# Reading the interface of a minibinder for a DUF4411 protein

Target, a bacterial DUF4411 family protein (possibly one domain of it): MIYVFDDNSLSNVLNHYYADRFPSFWEKFDTMVQNGNIISVREVRLELTSKFNDETIDRLARYNGDFFANPRPEELAFITRIYSIAHFQQNLERKKLLQGGYFADPFIIAKAWKMSGTVVTEENFKEHAAKIPNICKHFDIPCEKLEGFLIKEDWKF

Starting design, a 93-residue minibinder: SNSYVKEFMKLYKQDPKELRKLSLQIFLGSLFEMLIDEKEEEYGNLSKEEKLKYFDEFLEEMSETILKVAEDKEEVKEILKEFKEEMKEKLSQ

Predicted complex (target, then binder):
């Protein structure tokens, strides 16, 4: 099972399981990163720099240099498919205008689509919204919160 | 690499015409950001002027590569012109 984590899910991991105090969590997390079962995308790393220093962020990628993966050409093409839907394009354009830059959402979703994986996000599904859970539902991409990930993998600490 | 560009352009050709501008702009924007990330990893934070210089060099190289494989060169030239104008305005702010 491949899980693609967004910035908020990784922020929760780093904040809740702070270093040196949760060794059993990090042993499991690092094993899955090493095996390619937990990944993220380059654009998520960029978003995390507003919250954490480079040393903290790069710890996530300690055992897999491709953890914050670059997009593949077919993933960039899939992002075009997301925007081809008027509802999603309008909401994405509004976010872009308000924030003045990149955000990782379409890259996370496209990576999960390409890898046949599950998106891990803290965003709630809301009817008629255009957030990660809504886009994932439209494209039949599995989508879970961090707690849902822990339950599915049966992690207890 | 040229293989990454060629692979994308095969997918681009399959896009409906009304989506081709968006598709190429997403591709070029992503590649430019990857270039900037590489330069900033090596040299530290880049100035606005340095980013503009890298953008000009990037776009010259990418335009040459893309146009070699483009079926509709006039369409691609128009998209590249619009991308250049939008990115230079953004990078100048």
């Amino acid at each position: 099972m491949i899980y693609v984590f967004d910035d908020n899910s990784l922020s929760n991991v780093l904040n809740h399981y702070y270093a040196d105090r949760f060794p059993s969590f990090w042993e499991k997390f690092d094993t899955m990163v090493q095996n390619g079962n937990i990944i993220s995308v380059r654009e998520v790393r960029l978003e995390l720099t507003s919250k954490f220093n480079d040393e903290t962020i790069d710890r996530l990628a300690r055992y897999n240099g491709d953890f914050f993966a670059n997009p593949r050409p077919e993933e960039l093409a899939f992002i075009t498919r997301i925007y081809s839907i008027a509802h999603f394009q309008q909401n994405l354009e509004r976010k872009k205008l308000l924030q003045g830059g990149y955000f990782a959402d379409p890259f996370i979703i496209a990576k999960a689509w390409k890898m046949s994986g599950t998106v891990v996000t803290e965003e709630n599904f809301k009817e008629h919204a255009a957030k990660i859970p809504n886009i994932c539902k439209h494209f039949d991409i599995p989508c879970e919160k961090l707690e849902g990930f822990l339950i599915k993998e049966d992690w207890k600490f | 690499s040229n293989s990454y560009v060629k692979e994308f352009m095969k997918l681009y050709k399959q896009d409906p015409k009304e989506l081709r501008k968006l598709s190429l702009q997403i591709f070029l924007g992503s590649l430019f950001e990857m270039l900037i990330d590489e330069k900033e990893e090596e040299y530290g934070n880049l100035s606005k002027e340095e980013k503009l210089k890298y953008f000009d060099e990037f776009l010259e190289e990418m335009s040459e590569t893309i146009l070699k494989v483009a079926e509709d060169k006039e369409e691609v030239k128009e998209i590249l012109k619009e991308f250049k104008e939008e990115m230079k305005e953004k990078l100048s702010q």

The site is mostly helical. It includes the target's Arg42 and Leu46, a loop carrying Asn70 to Arg72, a helical stretch from Pro73 to Ser84, and the segment from Arg94 to Gly101. The starting binder meets it through helices 1 and 2.

Every structure here, and every gain, loss or lack of change, is a computed estimate rather than a measurement. Each design mutates the binder and is compared with the current lead, the best design up to that point.

## Binder helices 1 and 2

What does M34Q, in binder helix 2, do to the starting design?

Result: Predicted binding is reduced. Binder Met34 lies against target Arg42, Asn70 and Pro71. Glutamine hydrogen-bonds to Asn70 but loses the other contacts, which suggests that the polar bond does not make up for methionine's flexible, nonpolar packing.

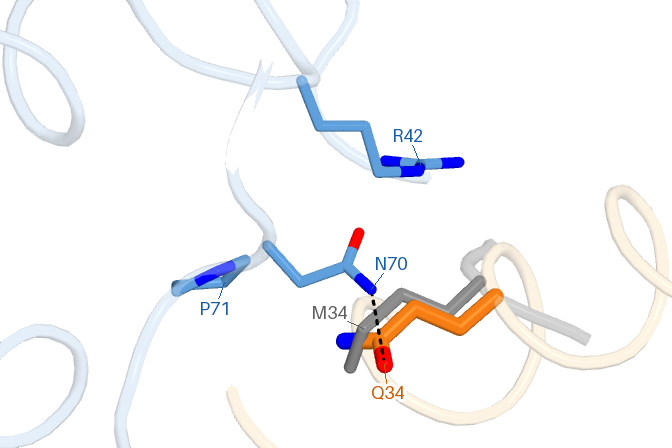
M34Q beside target Arg42, Asn70 and Pro71, with the old side chain gray, the new one orange and target residues blue. Throughout, dashed lines are the polar contacts of just the one model drawn; the description keeps to bonds found in a majority of the models.

How does L22W, earlier in the same helix, fare?

Result: It ranks far lower. Binder Leu22 rests on target Tyr83, while tryptophan also reaches Thr80, Leu92, Arg94 and Leu97. The wider contact does not explain the loss, but binder Ile26 shifts from target Ile79 to Leu97, so the bulky ring may disturb the neighboring fit.

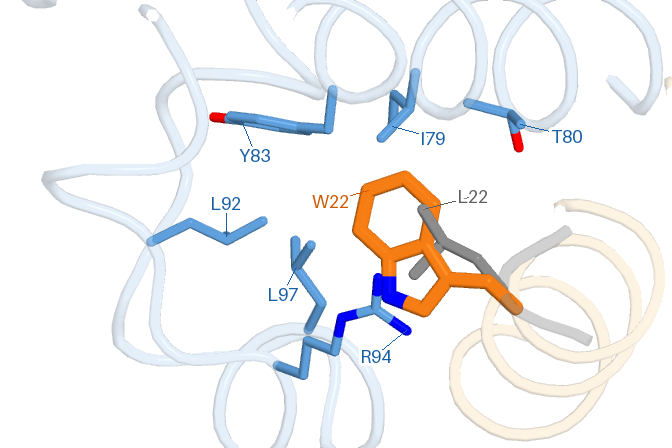
L22W among target Ile79, Thr80, Tyr83, Leu92, Arg94 and Leu97.

What follows from Y4A, near the start of helix 1?

Result: The design is less likely to bind, by the model. Binder Tyr4 hydrogen-bonds to the backbone of target Pro71 and packs against Arg72 and Pro73. Alanine only grazes Pro73, and binder Glu7 and Leu11 lose their packing there too. The tyrosine appears to help seat the helix.

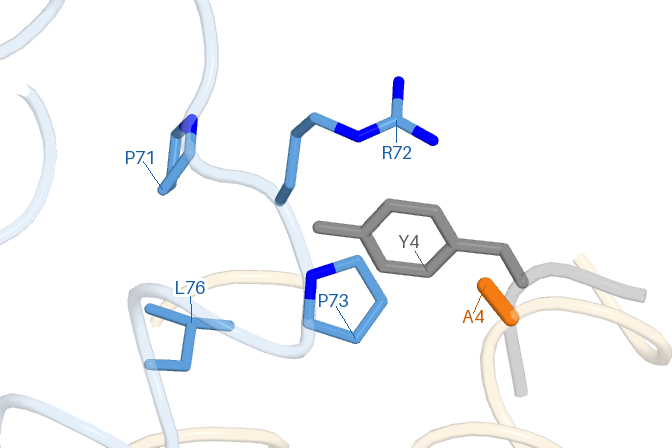
Y4A with target Pro71, Arg72, Pro73 and Leu76.

What is the effect of L19G in helix 2?

Result: This mutation is predicted to be damaging. Binder Leu19 covers target Thr80 and Ser84, whereas glycine hardly reaches Thr80. Lost packing is a likely cause, and glycine's flexibility may also weaken the helix.

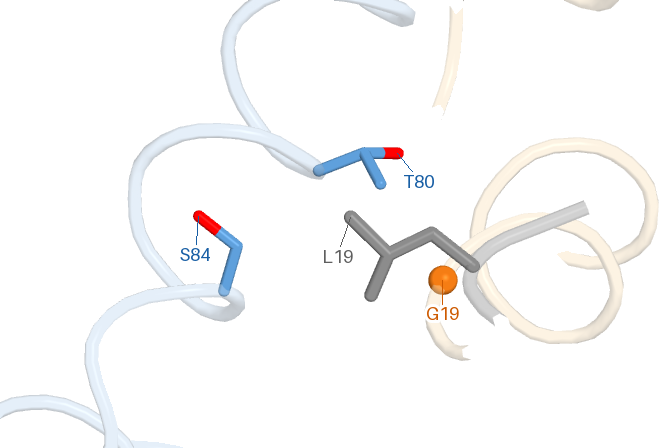
L19G opposite target Thr80 and Ser84.

## Around target Arg42 and Pro73

How does E33S, farther along helix 2, compare with the current lead?

Result: Predicted binding is improved, and E33S is carried forward. Binder Glu33 packs against target Tyr102 and hydrogen-bonds to it. Serine instead hydrogen-bonds to target Arg42 through both side chain and backbone, and sits against Gly100, bonding to its backbone. A small polar residue probably lets the helix nestle close to this loop.

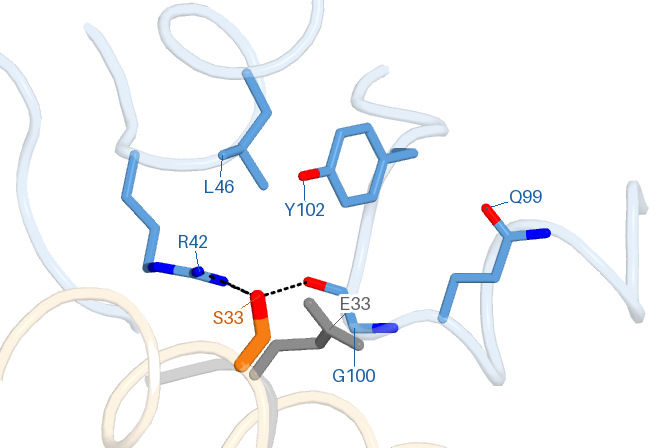
E33S amid target Arg42, Leu46, Gln99, Gly100 and Tyr102.

With Ser33 in place, what does F8Y do in helix 1?

Result: Predicted binding is essentially unchanged, so the current lead stays. Binder Phe8 packs on target Leu76 in that lead; tyrosine only brushes Pro73, Leu76 and Ala77. The added hydroxyl finds no hydrogen-bond partner on the target and seems to cost little.

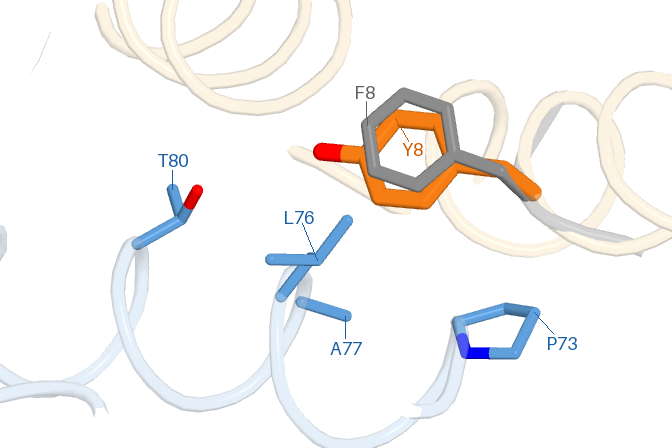
F8Y near target Pro73, Leu76, Ala77 and Thr80.

What happens with Y4Q in the same helix?

Result: It ranks lower. Glutamine keeps contact with target Pro73 but loses tyrosine's packing on Arg72 and its bond to the Pro71 backbone. Together with Y4A, this suggests that the position benefits from a broad ring with a well-placed hydroxyl.

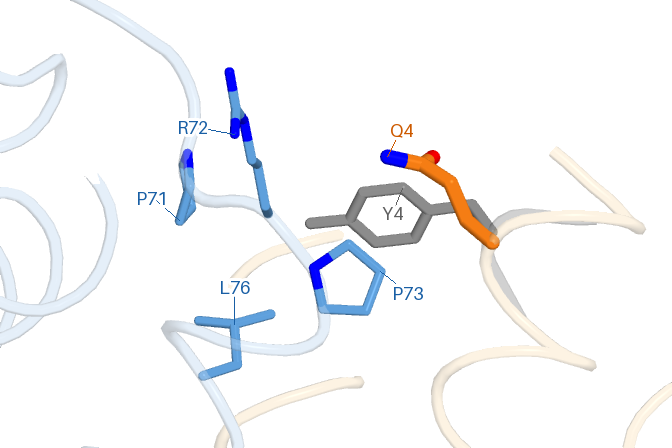
Y4Q alongside target Pro71, Arg72, Pro73 and Leu76.

Where does M34S, in helix 2, leave the design?

Result: The outcome is a large predicted loss. Serine touches target Arg42 but gives up methionine's contacts with Asn70 and Pro71, and binder Ser33 loses its backbone bond to Arg42. Serine is probably too short and polar to fill this space, although it suits the position next door.

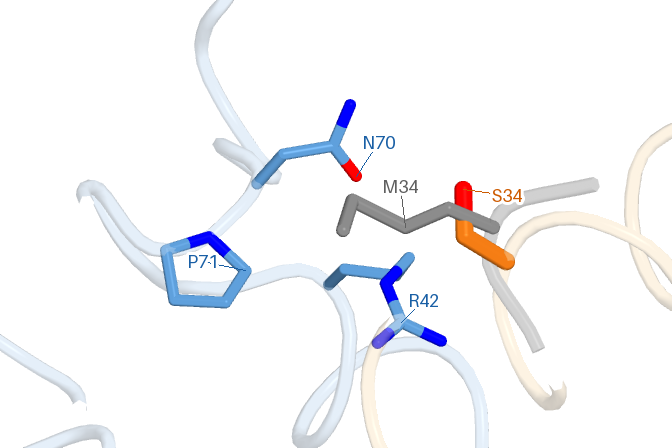
M34S facing target Arg42, Asn70 and Pro71.

How does D37W, about a helical turn farther on, perform?

Result: By the model, the design is less likely to bind. Binder Asp37 forms a salt bridge with target Arg42. Tryptophan packs on Arg42 and Leu46 but has no charge to pair with the arginine, and the backbone bond from binder Ser33 also disappears. Packing seems a poor substitute for these polar links.

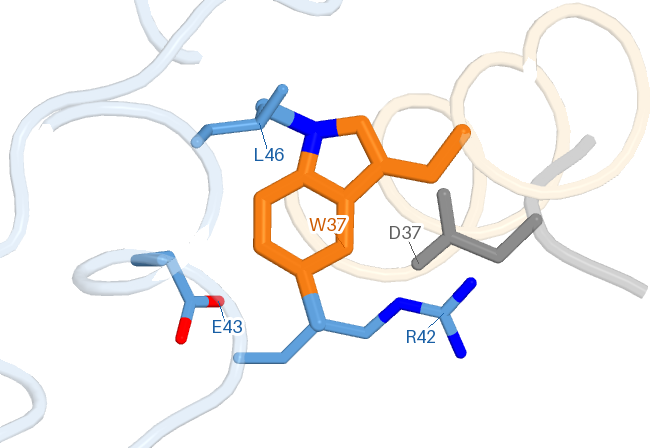
D37W next to target Arg42, Glu43 and Leu46.

What does the model make of M34E in helix 2?

Result: Predicted binding is greatly reduced. Glutamate touches target Arg42 and Asn70 without forming a salt bridge, and methionine's contact with Pro71 is gone, as is binder Ser33's backbone bond to Arg42. An unpaired charge may be costly here. Every replacement tried at position 34 is more polar than methionine and loses Pro71.

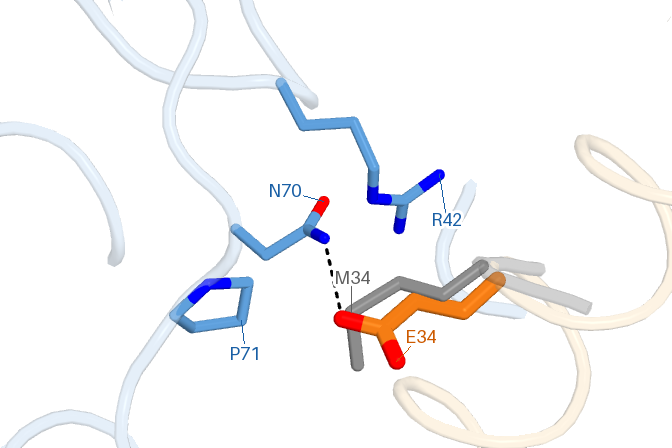
M34E with target Arg42, Asn70 and Pro71.

What comes of L11H in helix 1?

Result: The mutation is predicted to be tolerated, with no real gain, and is not kept. Histidine rests on target Glu74 and Ala77 just as binder Leu11 does. Covering this spot apparently does not require a purely nonpolar side chain.

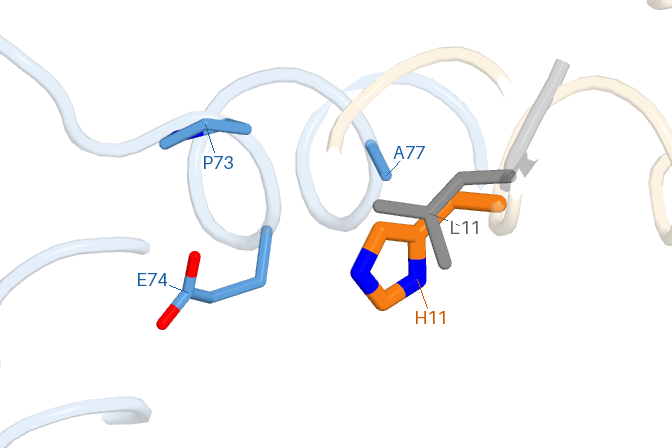
L11H beside target Pro73, Glu74 and Ala77.

## Binder helices 4 and 2

How does E86R, in binder helix 4, affect the ranking?

Result: The design ranks much lower. Binder Glu86 makes only slight contact with target Arg94 and Leu98, and arginine makes no stable target contact. Such light contacts hardly explain the size of the loss. One possibility is that reversing the charge replaces attraction to Arg94 with repulsion.

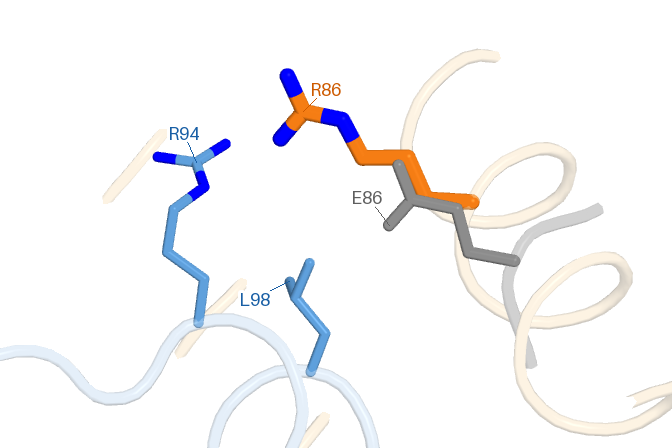
E86R in the vicinity of target Arg94 and Leu98.

What about I26Y, in the middle of helix 2?

Result: It is predicted to be severely damaging. Binder Ile26 packs on target Leu97 in the current lead. With tyrosine, the model cannot place the binder reliably, so there are no new contacts to interpret. The larger, hydroxyl-bearing ring may not fit these nonpolar surroundings.

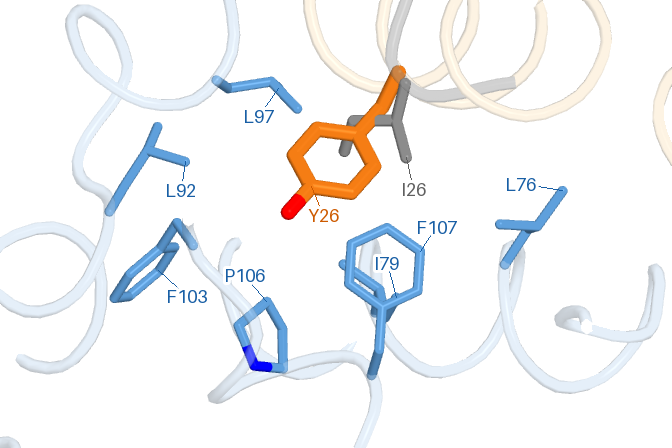
I26Y with target Leu76, Ile79, Leu92, Leu97, Phe103, Pro106 and Phe107.

What does D37N do in the same helix?

Result: It gives a predicted loss. Asparagine is close to aspartate in shape but neutral, and only skims target Arg42 and Leu46. The salt bridge goes, along with binder Ser33's backbone bond to Arg42. As D37W loses the same links, the negative charge is probably what matters.

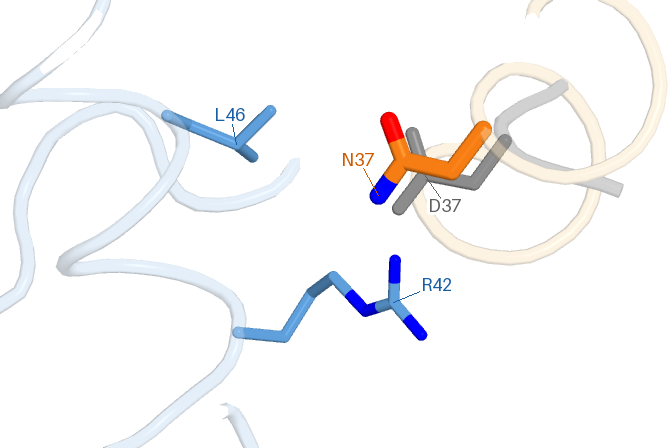
D37N opposite target Arg42 and Leu46.

How does K90Y, toward the end of helix 4, turn out?

Result: The mutation is predicted to be advantageous and joins E33S in the current lead. Binder Lys90 touches only target Gln99. Tyrosine spreads across Lys95, Leu98 and Gln99, and binder Met87 gains contact with Gln99. The ring likely adds useful packing, and removing a positive charge near target Lys95 may also help.

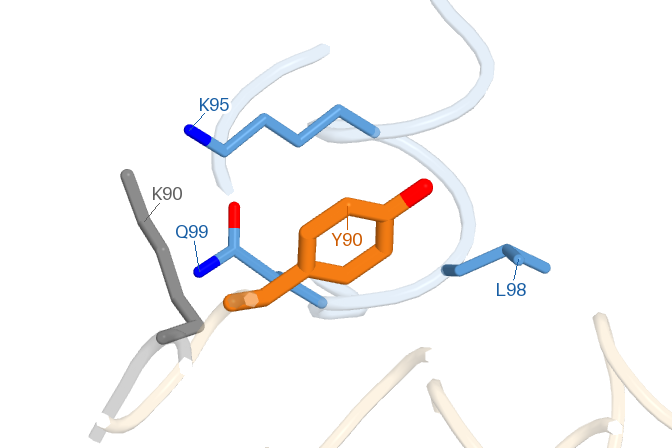
K90Y against target Lys95, Leu98 and Gln99.

On the E33S+K90Y background, what does Q25K do in helix 2?

Result: It ranks about the same and is not carried forward. Binder Gln25 hydrogen-bonds to target Arg94. Lysine gives up that bond and puts a like charge nearby, but packs on Leu98. These effects may roughly cancel.

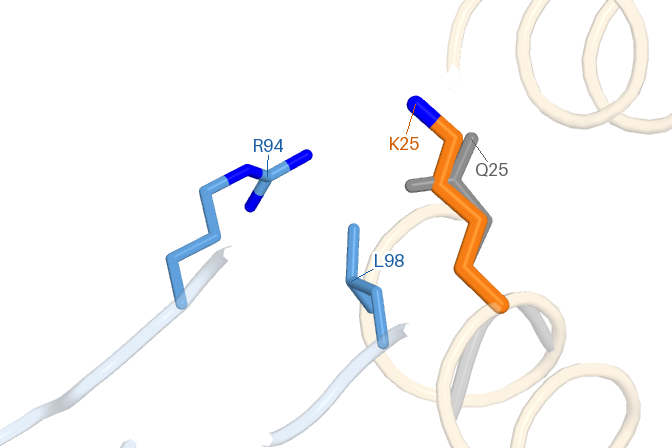
Q25K near target Arg94 and Leu98.

What is the outcome of S33F, also in helix 2?

Result: The model finds the design far less likely to bind. Phenylalanine keeps the backbone bond to target Arg42 and packs on Gln99 and Gly100, but loses serine's side-chain bonds to Arg42 and the Gly100 backbone. Binder Met34 also loses contact with Arg42, and binder Tyr90 with target Lys95. With glutamate also ranking below serine, this spot seems to suit a small hydrogen-bonding group.

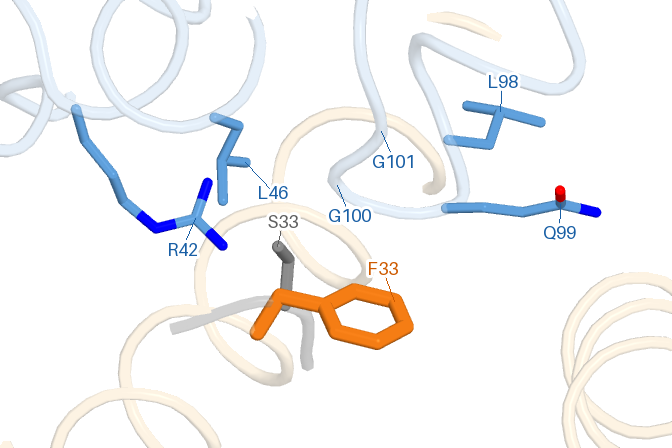
S33F among target Arg42, Leu46, Leu98, Gln99, Gly100 and Gly101.

## The whole interface

The best design is E33S+K90Y, which ranks far higher than the start and has a confidently predicted interface.

Final sequence: SNSYVKEFMKLYKQDPKELRKLSLQIFLGSLFSMLIDEKEEEYGNLSKEEKLKYFDEFLEEMSETILKVAEDKEEVKEILKEFKEEMKEYLSQ

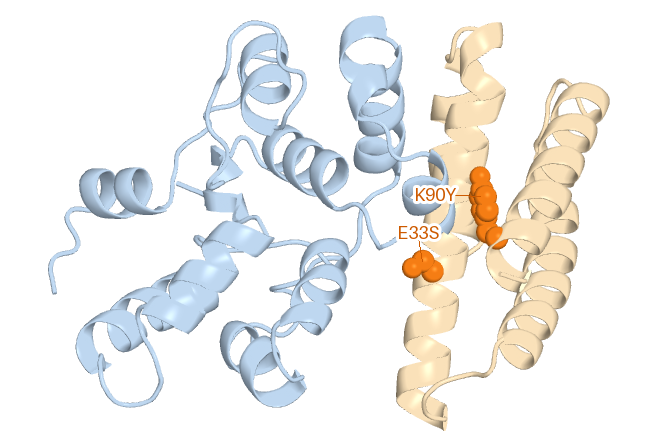
The final complex, with the target pale blue, the binder pale orange and the side chains that differ from the start as orange spheres.

Around target Arg42, the predictions favor three complementary binder side chains: a small hydrogen-bonding serine at 33, a long nonpolar methionine at 34 that reaches target Pro71, and a negative aspartate at 37 for the salt bridge. In helix 1, they favor tyrosine at 4, whose ring and hydroxyl engage target Pro71 to Pro73.

Along the target's helical face, they favor medium-sized aliphatic residues: binder Leu19, Leu22 and Ile26. In helix 4, they favor tyrosine at 90, lying over target Lys95, Leu98 and Gln99, and glutamate at 86, which forms a salt bridge with target Arg94 in the final model. Binder positions 8, 11 and 25 look more permissive, though each is tested with only one replacement.

The changes to avoid, by the model, are bulky rings at binder positions 22, 26, 33 and 37, loss of the tyrosine at 4, glycine at 19, polar residues at 34, and removal or reversal of the negative charges at 37 and 86. Touching more of this target is not enough: the predictions favor side chains that fit the available space and preserve their neighbors' interactions.